Nanobody substitutions against a Spiroplasma acyl carrier protein

The target is an acyl carrier protein from an unclassified Spiroplasma.

Target sequence: MNWLAEIAKLLKEKKGIKVKISLETNFRNLGLDSLELMDLIILAEEEYKFRIPDNKLSDINTVQDLIIIIEEVVNSNS

Starting nanobody, numbered sequentially: QVQLQESGGGLVQAGGSLRLSCAVSGSYSDDVVFGWYRQAPGKQREFVASIALTGRTSYRDSVKGRFTISRDNAKNTVYLQMNSLKPEDTAVYYCNALEGYDLEKDELYQYWGQGTQVTVSS

Folding the sequences together gives this model.
């Protein structure tokens, strides 16, 4: 599973974003506010069947921040 | 295109140290993030550490304080300094370069090395 590609596809589907997405991409620079970021996270949790602990949500500013957390929660369950 | 070649793996005693090197060649964008991943037998490949060209670093929680990623700009080489090694750090370590995902072309720009074995004995 390549999480950069999956997150980028969700951004395209939800927000119509067409730009190149990198690990350094900041969600606010894509025009997402806090509620829109939470909606994206909830979509990813439902689509890929994982749960991000609430205490980690405020640490997410870049695409990489999100991916690191996802990989930790997904891989800890295998 | 980016080519990555790891070196520096080997057998080391628990508590010991090892430095992995990743020689980078080819061309890449300013958005590239270099990283180290590892895979133990029967387990999924997992993130270890990353460094952007800006110098920004990130680490898996379980290696924070023990591992340090760095980059030598002049040698175009990425390093992973591994201290206080434990048997659970035993894995094949892979160097990675991730430039990004192009949503218009639906293309992932990601490159992997061949891996280097790290074995930590008790």
């Amino acid at each position: 599973m390549n999480w950069l590609a999956e997150i980028a596809k969700l951004l395209k589907e939800k927000k119509g974003i067409k730009v190149k997405i990198s690990l350094e991409t900041n969600f606010r620079n894509l025009g997402l506010d806090s509620l829109e970021l939470m909606d994206l996270i909830i979509l990813a949790e439902e689509e890929y069947k994982f749960r991000i602990p609430d205490n980690k949500l405020s640490d997410i500013n870049t695409v990489q921040d999100l991916i690191i957390i996802i990989e930790e929660v997904v891989n800890s369950n295998s | 295109q980016v080519q990555l070649q790891e070196s520096g793996g080997g057998l080391v005693q628990a508590g010991g140290s090892l430095r992995l090197s990743c020689a980078v060649s080819g061309s890449y964008s300013d958005d590239v993030v270099f990283g180290w991943y590892r895979q133990a037998p029967g387990k999924q490949r997992e993130f270890v550490a990353s460094i952007a060209l800006t110098g920004r670093t990130s680490y898996r929680d379980s290696v924070k304080g023990r591992f340090t990623i760095s980059r030598d700009n002049a040698k175009n080489t990425v390093y992973l300094q591994m201290n206080s090694l434990k048997p659970e750090d035993t894995a094949v370590y892979y160097c990675n370069a991730l430039e990004g995902y192009d949503l218009e072309k639906d293309e992932l720009y990601q490159y992997w090395g061949q891996g280097t074995q790290v074995t930590v004995s008790s």

All structures and outcomes here are unverified predictions, computed rather than measured.

The binder's S58, in CDR2, only grazes the target's Q64 and I68. What does S58W do?

Result: The substitution is predicted to be advantageous, and the variant becomes the current lead. Tryptophan lies against both helical residues and hydrogen bonds to the target's D65. Its broad ring probably covers surface that serine cannot reach, outweighing a lost salt bridge between binder R56 and target E24.

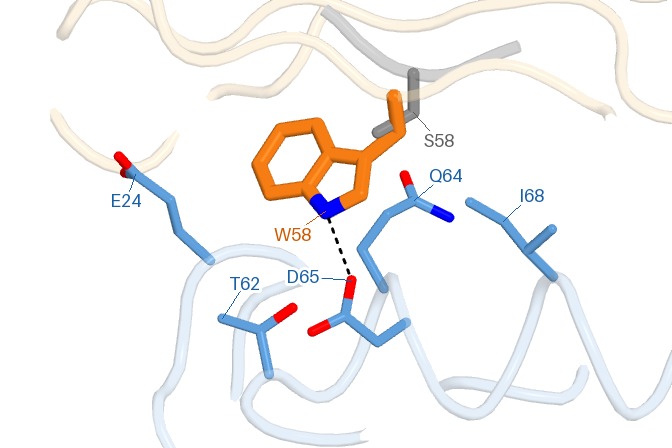
S58W (old side chain gray, new orange) beside target E24, T62, Q64, D65 and I68 (blue). In every panel, a dashed line is a polar contact in that particular model; only those that persist from model to model count as bonds in the text.

In CDR3, Y101 rests on the target's helical L4, A5, A8 and K9, while its backbone hydrogen bonds to that of target I21. How does Y101F fare?

Result: It is predicted to be tolerated, without gain, so the lead stands. Phenylalanine keeps all these contacts, suggesting that the hydroxyl contributes little.

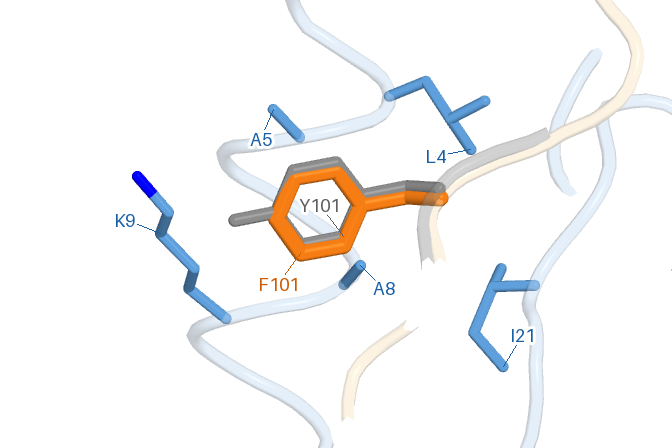
Y101F with target L4, A5, A8, K9 and I21.

What if Y101L puts an aliphatic side chain on that same helical patch?

Result: The change is predicted to be severely damaging. Leucine keeps the backbone bond and touches target L4, A5 and A8, but misses K9. Hydrophobicity alone seems insufficient, and the patch probably needs the reach and flat face of a ring.

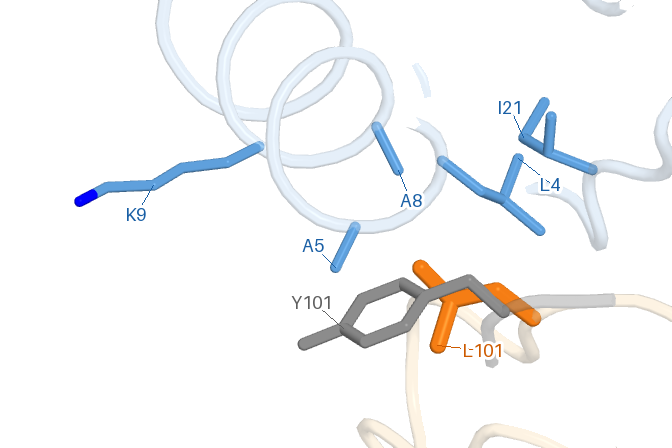
Y101L with target L4, A5, A8, K9 and I21.

The binder's T54, in CDR2, hydrogen bonds to target E24, and its L103, in CDR3, contacts target A8, K12, I17 and K18. What happens with T54S+L103V?

Result: This pair is predicted to be advantageous and becomes the current lead. Serine preserves the hydrogen bond, while valine trades I17 for K9. Binder E104 and Y109 also settle against target K18 and K20. A shorter side chain may seat CDR3 more snugly, though neither substitution can be credited alone.

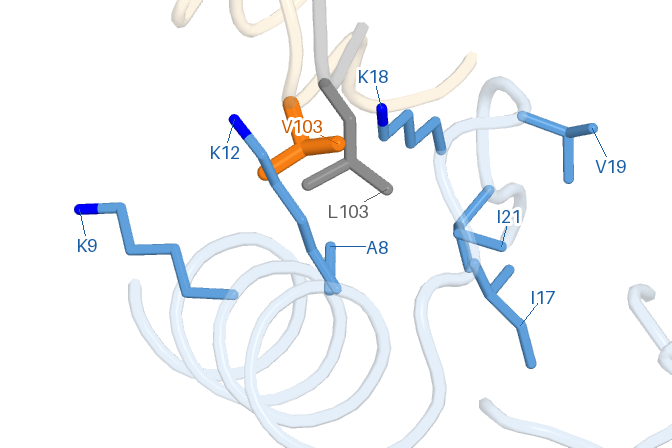
L103V with target A8, K9, K12, I17, K18 and I21.

CDR3's L98 sits against two target leucines, L4 and L23. Does L98I make a difference?

Result: Isoleucine is predicted to be tolerated, leaving the lead unchanged. It retains L23 but loses L4, which suggests that the latter contact is dispensable here.

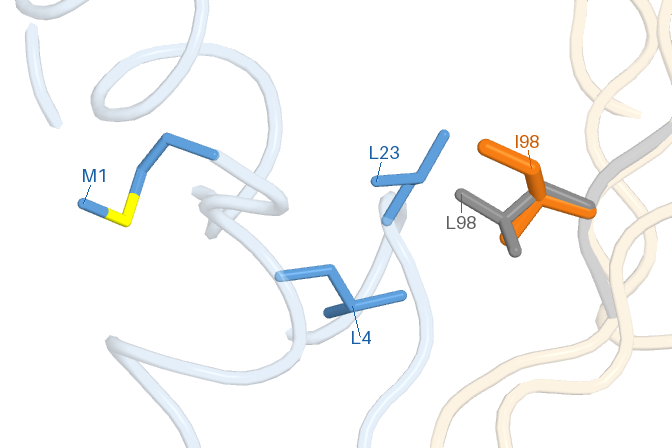
L98I with target M1, L4 and L23.

Binder V103 lies among target A8, K9, K12 and K18, whereas Q110, also in CDR3, has no stable contact. What about V103Y+Q110M?

Result: Together they are predicted to be damaging. Tyrosine hydrogen bonds to the target backbone at A8 and I17 and reaches V19, while methionine merely brushes N2. However, tyrosine loses K9, and binder E104 and Y109 lose their packing on target K18 and K20. The larger ring may displace CDR3, although methionine could share the blame.

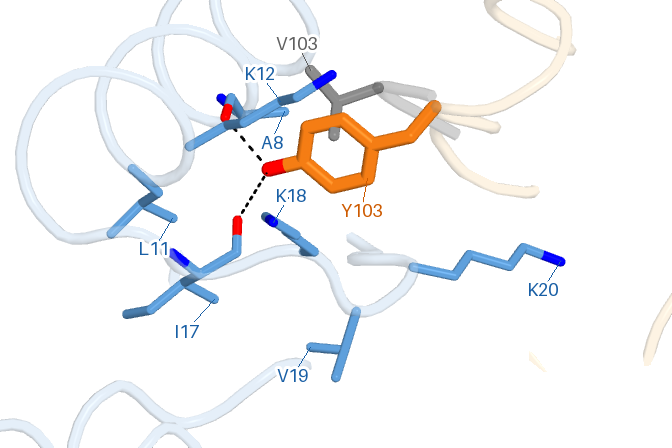
V103Y with target A8, K12, I17, K18 and V19.

Binder S54 hydrogen bonds to target E24, and E99, in CDR3, skims target K20 and S22. How does S54V+E99I compare with the lead?

Result: The variant is predicted to be damaging. Valine cannot make the hydrogen bond, and isoleucine only skims S22. Two nonpolar side chains may suit this polar target loop poorly, but their effects cannot be separated.

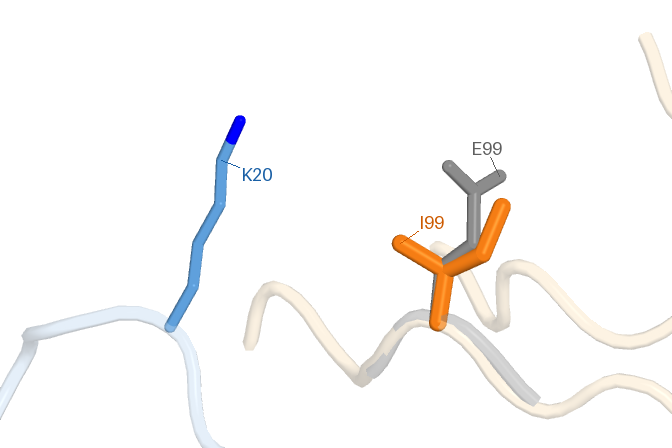
E99I beside target K20.

Binder W58 now covers target E24, Q64 and I68 and bonds to D65, while CDR3's E104 forms a salt bridge with target K12 and leans on K18. What follows from W58D+E104G?

Result: The predicted effect is strongly damaging. Aspartate still touches I68 but brings a negative charge close to D65, and glycine gives up the salt bridge. Lost packing and poorer charge pairing probably both contribute.

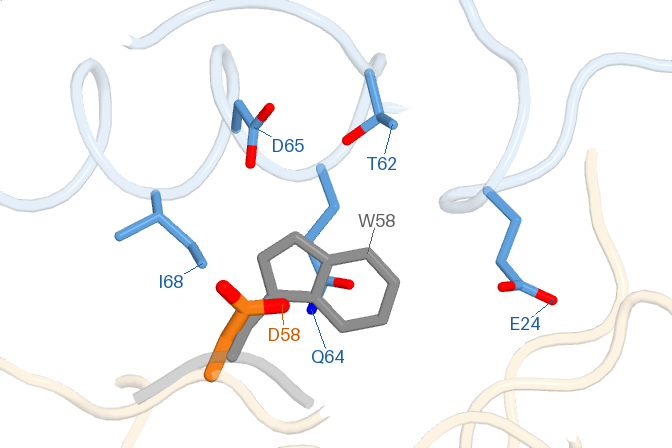
W58D with target E24, T62, Q64, D65 and I68.

Y101 still rests on target L4, A5, A8 and K9. How does Y101F behave in the lead that carries S54 and V103?

Result: Again it is predicted to be tolerated, and tyrosine stays. The ring and backbone contacts persist. A new salt bridge between binder D106 and target K9 brings no clear benefit.

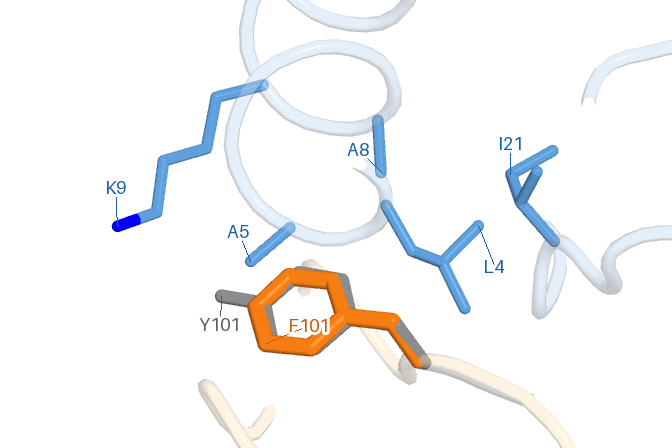
Y101F with target L4, A5, A8, K9 and I21.

In CDR1, V33 touches the target's loop residue L23. What is the effect of V33Y?

Result: Tyrosine is predicted to be very damaging. It spreads over target S22, L23 and E24 and hydrogen bonds to E24, yet binder A52 loses E24, R56 loses a salt bridge with target D65, and Y109 loses target K20. The ring probably crowds its neighbors out of position.

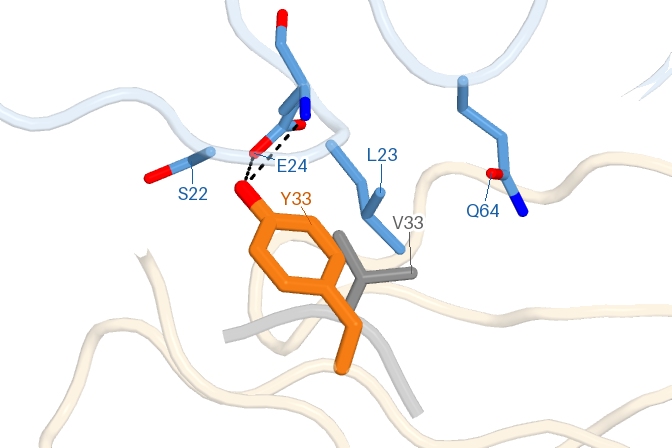
V33Y with target S22, L23, E24 and Q64.

CDR1's D31 lightly touches target S22, and Y101 spans the target helix from L4 to K9. Where does D31S+Y101N lead?

Result: This combination is predicted to be severely damaging. The variant has no reliable modelled pose, so its contacts cannot be read. Losing the aromatic ring is a plausible cause, given Y101L, but D31S may contribute.

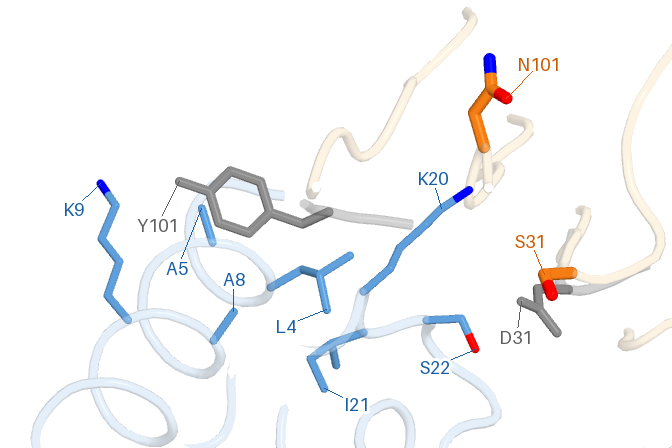
Y101N+D31S laid onto the earlier pose, with target L4, A5, A8, K9, K20, I21 and S22.

Two CDR3 acids make only slight contact, E99 with target K20 and S22, and D106 with target K9. What does E99Y+D106R do?

Result: The pair is predicted to be heavily damaging. Tyrosine adds no real contact, arginine finds no lasting partner, and binder W58 and V103 lose target E24 and K9, respectively. Removing two negative charges and adding a positive one probably suits this lysine-rich surface badly.

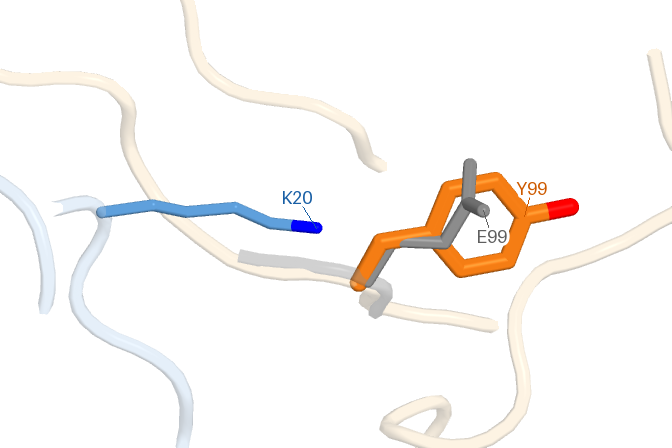
E99Y beside target K20.

Y101 holds its helical patch, while L108, further along CDR3, only grazes target L4. How does Y101F+L108G fare?

Result: The variant is predicted to be advantageous and becomes the current lead. Phenylalanine keeps the ring's contacts, and glycine makes no consistent contact. Elsewhere, binder D31 gains a salt bridge with target K20, and framework residues Y37 and F47 engage target E71 and Q64, although R56 loses its salt bridge with D65. Since Y101F alone is neutral, the gain probably comes from L108G or the combination, perhaps by letting CDR3 relax.

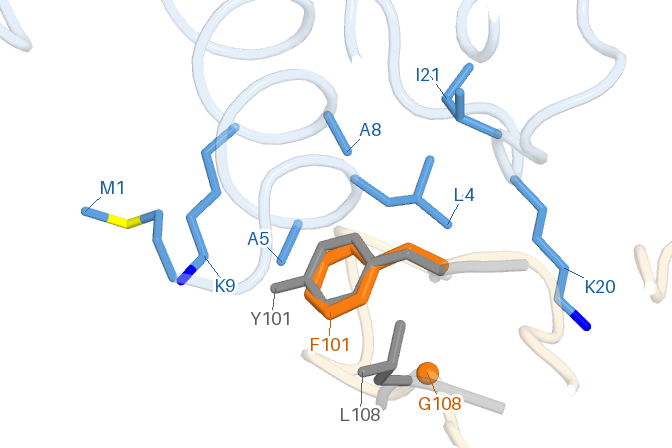
Y101F+L108G with target L4, A5, A8, K9, K20 and I21.

Binder W58 now covers target E24, T62, Q64 and I68, bonding to T62 and D65, and V103 sits among target A8, K9, K12 and K18. What comes of W58L+V103W?

Result: These substitutions are predicted to be severely damaging, and no dependable pose emerges. Leucine lacks tryptophan's breadth and hydrogen bond donor, while tryptophan may be too bulky at 103. Either could be responsible.

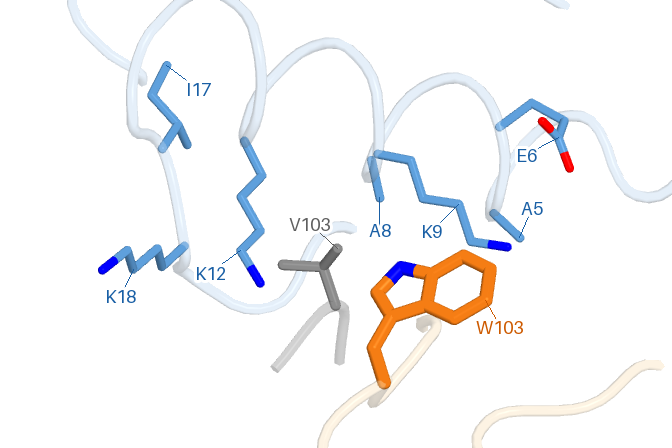
V103W laid onto the earlier pose, with target A8, K9, K12, I17 and K18.

Binder S54 bonds to target E24, and L98 contacts target L4 and L23. What happens with S54D+L98T?

Result: Both together are predicted to be tolerated, and the lead stands. Threonine keeps only L23, as isoleucine does. Aspartate replaces the hydrogen bond with a like-charge approach to E24, so the contacts do not explain the neutral outcome, though that bond appears optional.

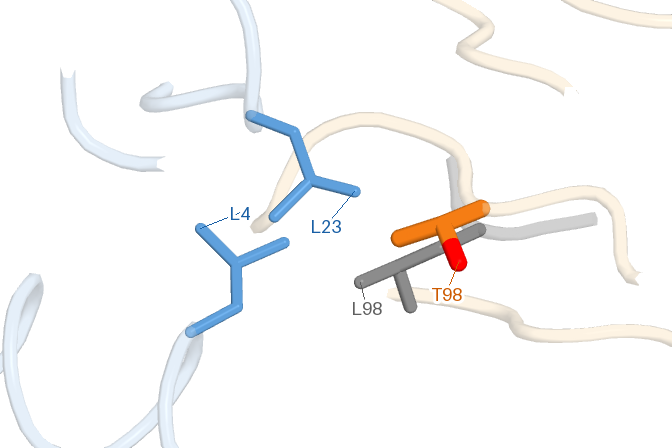
L98T with target L4 and L23.

In CDR2, S50 hydrogen bonds to target Q64, and R56 brushes target E24, T62 and D65. How does S50V+R56I perform?

Result: A strongly damaging effect is predicted. Neither new side chain holds a contact, and framework residues Y37, Q44 and D61 lose target E71, N75 and K56, respectively. Nonpolar groups probably match this polar, acidic patch poorly, though the individual effects are unknown.

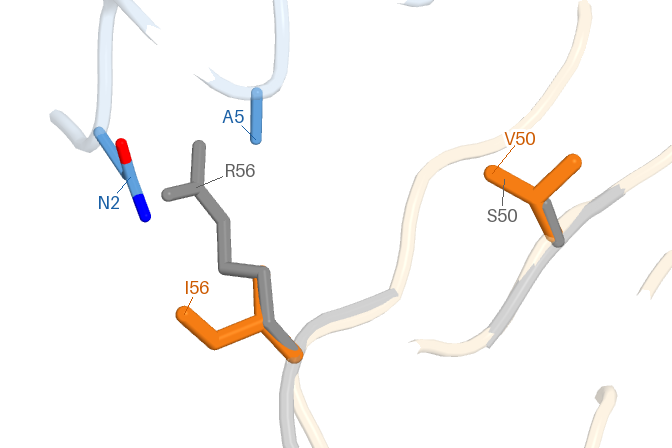
R56I+S50V, with the old binder laid onto the new pose, near target N2 and A5.

What if R56K alone changes the binder arginine that brushes target E24, T62 and D65?

Result: Lysine is predicted to be tolerated, without improving on the lead. It lightly touches E24 and T62 and keeps the positive charge, so arginine itself seems unnecessary.

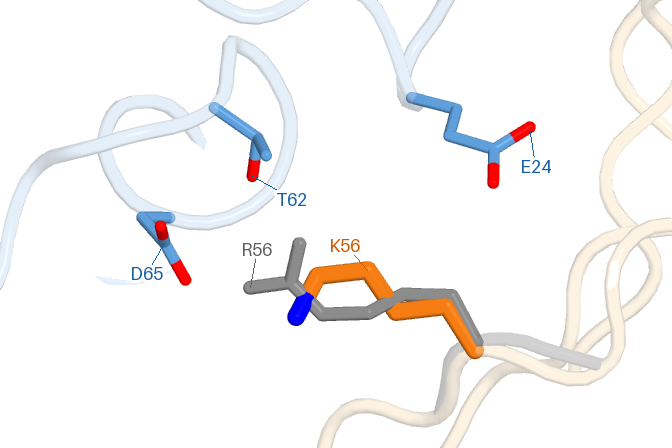
Binder R56K with target E24, T62 and D65.

The best design carries T54S+S58W+Y101F+L103V+L108G. It is predicted to be far better than the start, with a confidently modelled interface.

Final sequence: QVQLQESGGGLVQAGGSLRLSCAVSGSYSDDVVFGWYRQAPGKQREFVASIALSGRTWYRDSVKGRFTISRDNAKNTVYLQMNSLKPEDTAVYYCNALEGFDVEKDEGYQYWGQGTQVTVSS

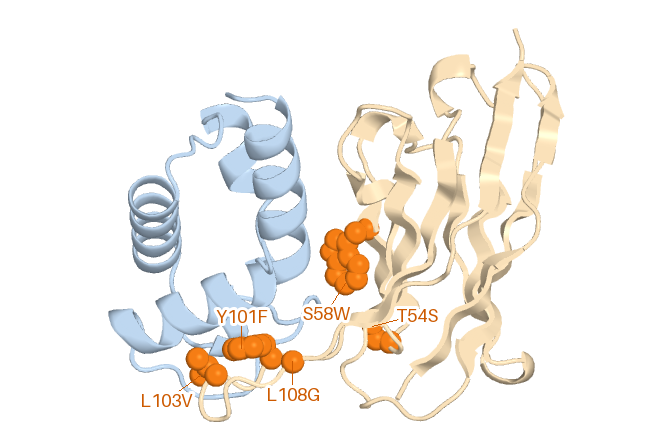
The final complex, target pale blue and binder pale orange, with changed side chains as orange spheres.

The predictions favor two aromatic anchors on the binder: tryptophan at 58 over the target's T62, Q64, D65 and I68, and phenylalanine or tyrosine at 101 over its L4, A5, A8 and K9. Compact valines suit binder positions 33 and 103, and the best design has glycine at 108. Position 98 accepts leucine, isoleucine or threonine against target L23.

Around these, the predictions favor acidic binder residues facing the target's lysines, serine at 50 for target Q64, and arginine or lysine at 56, though much of this rests on paired substitutions. They argue against shrinking either anchor, putting large rings at 33 or 103, or making the polar CDR2 positions hydrophobic, and they show that extra contacts at one position can cost more among its neighbors.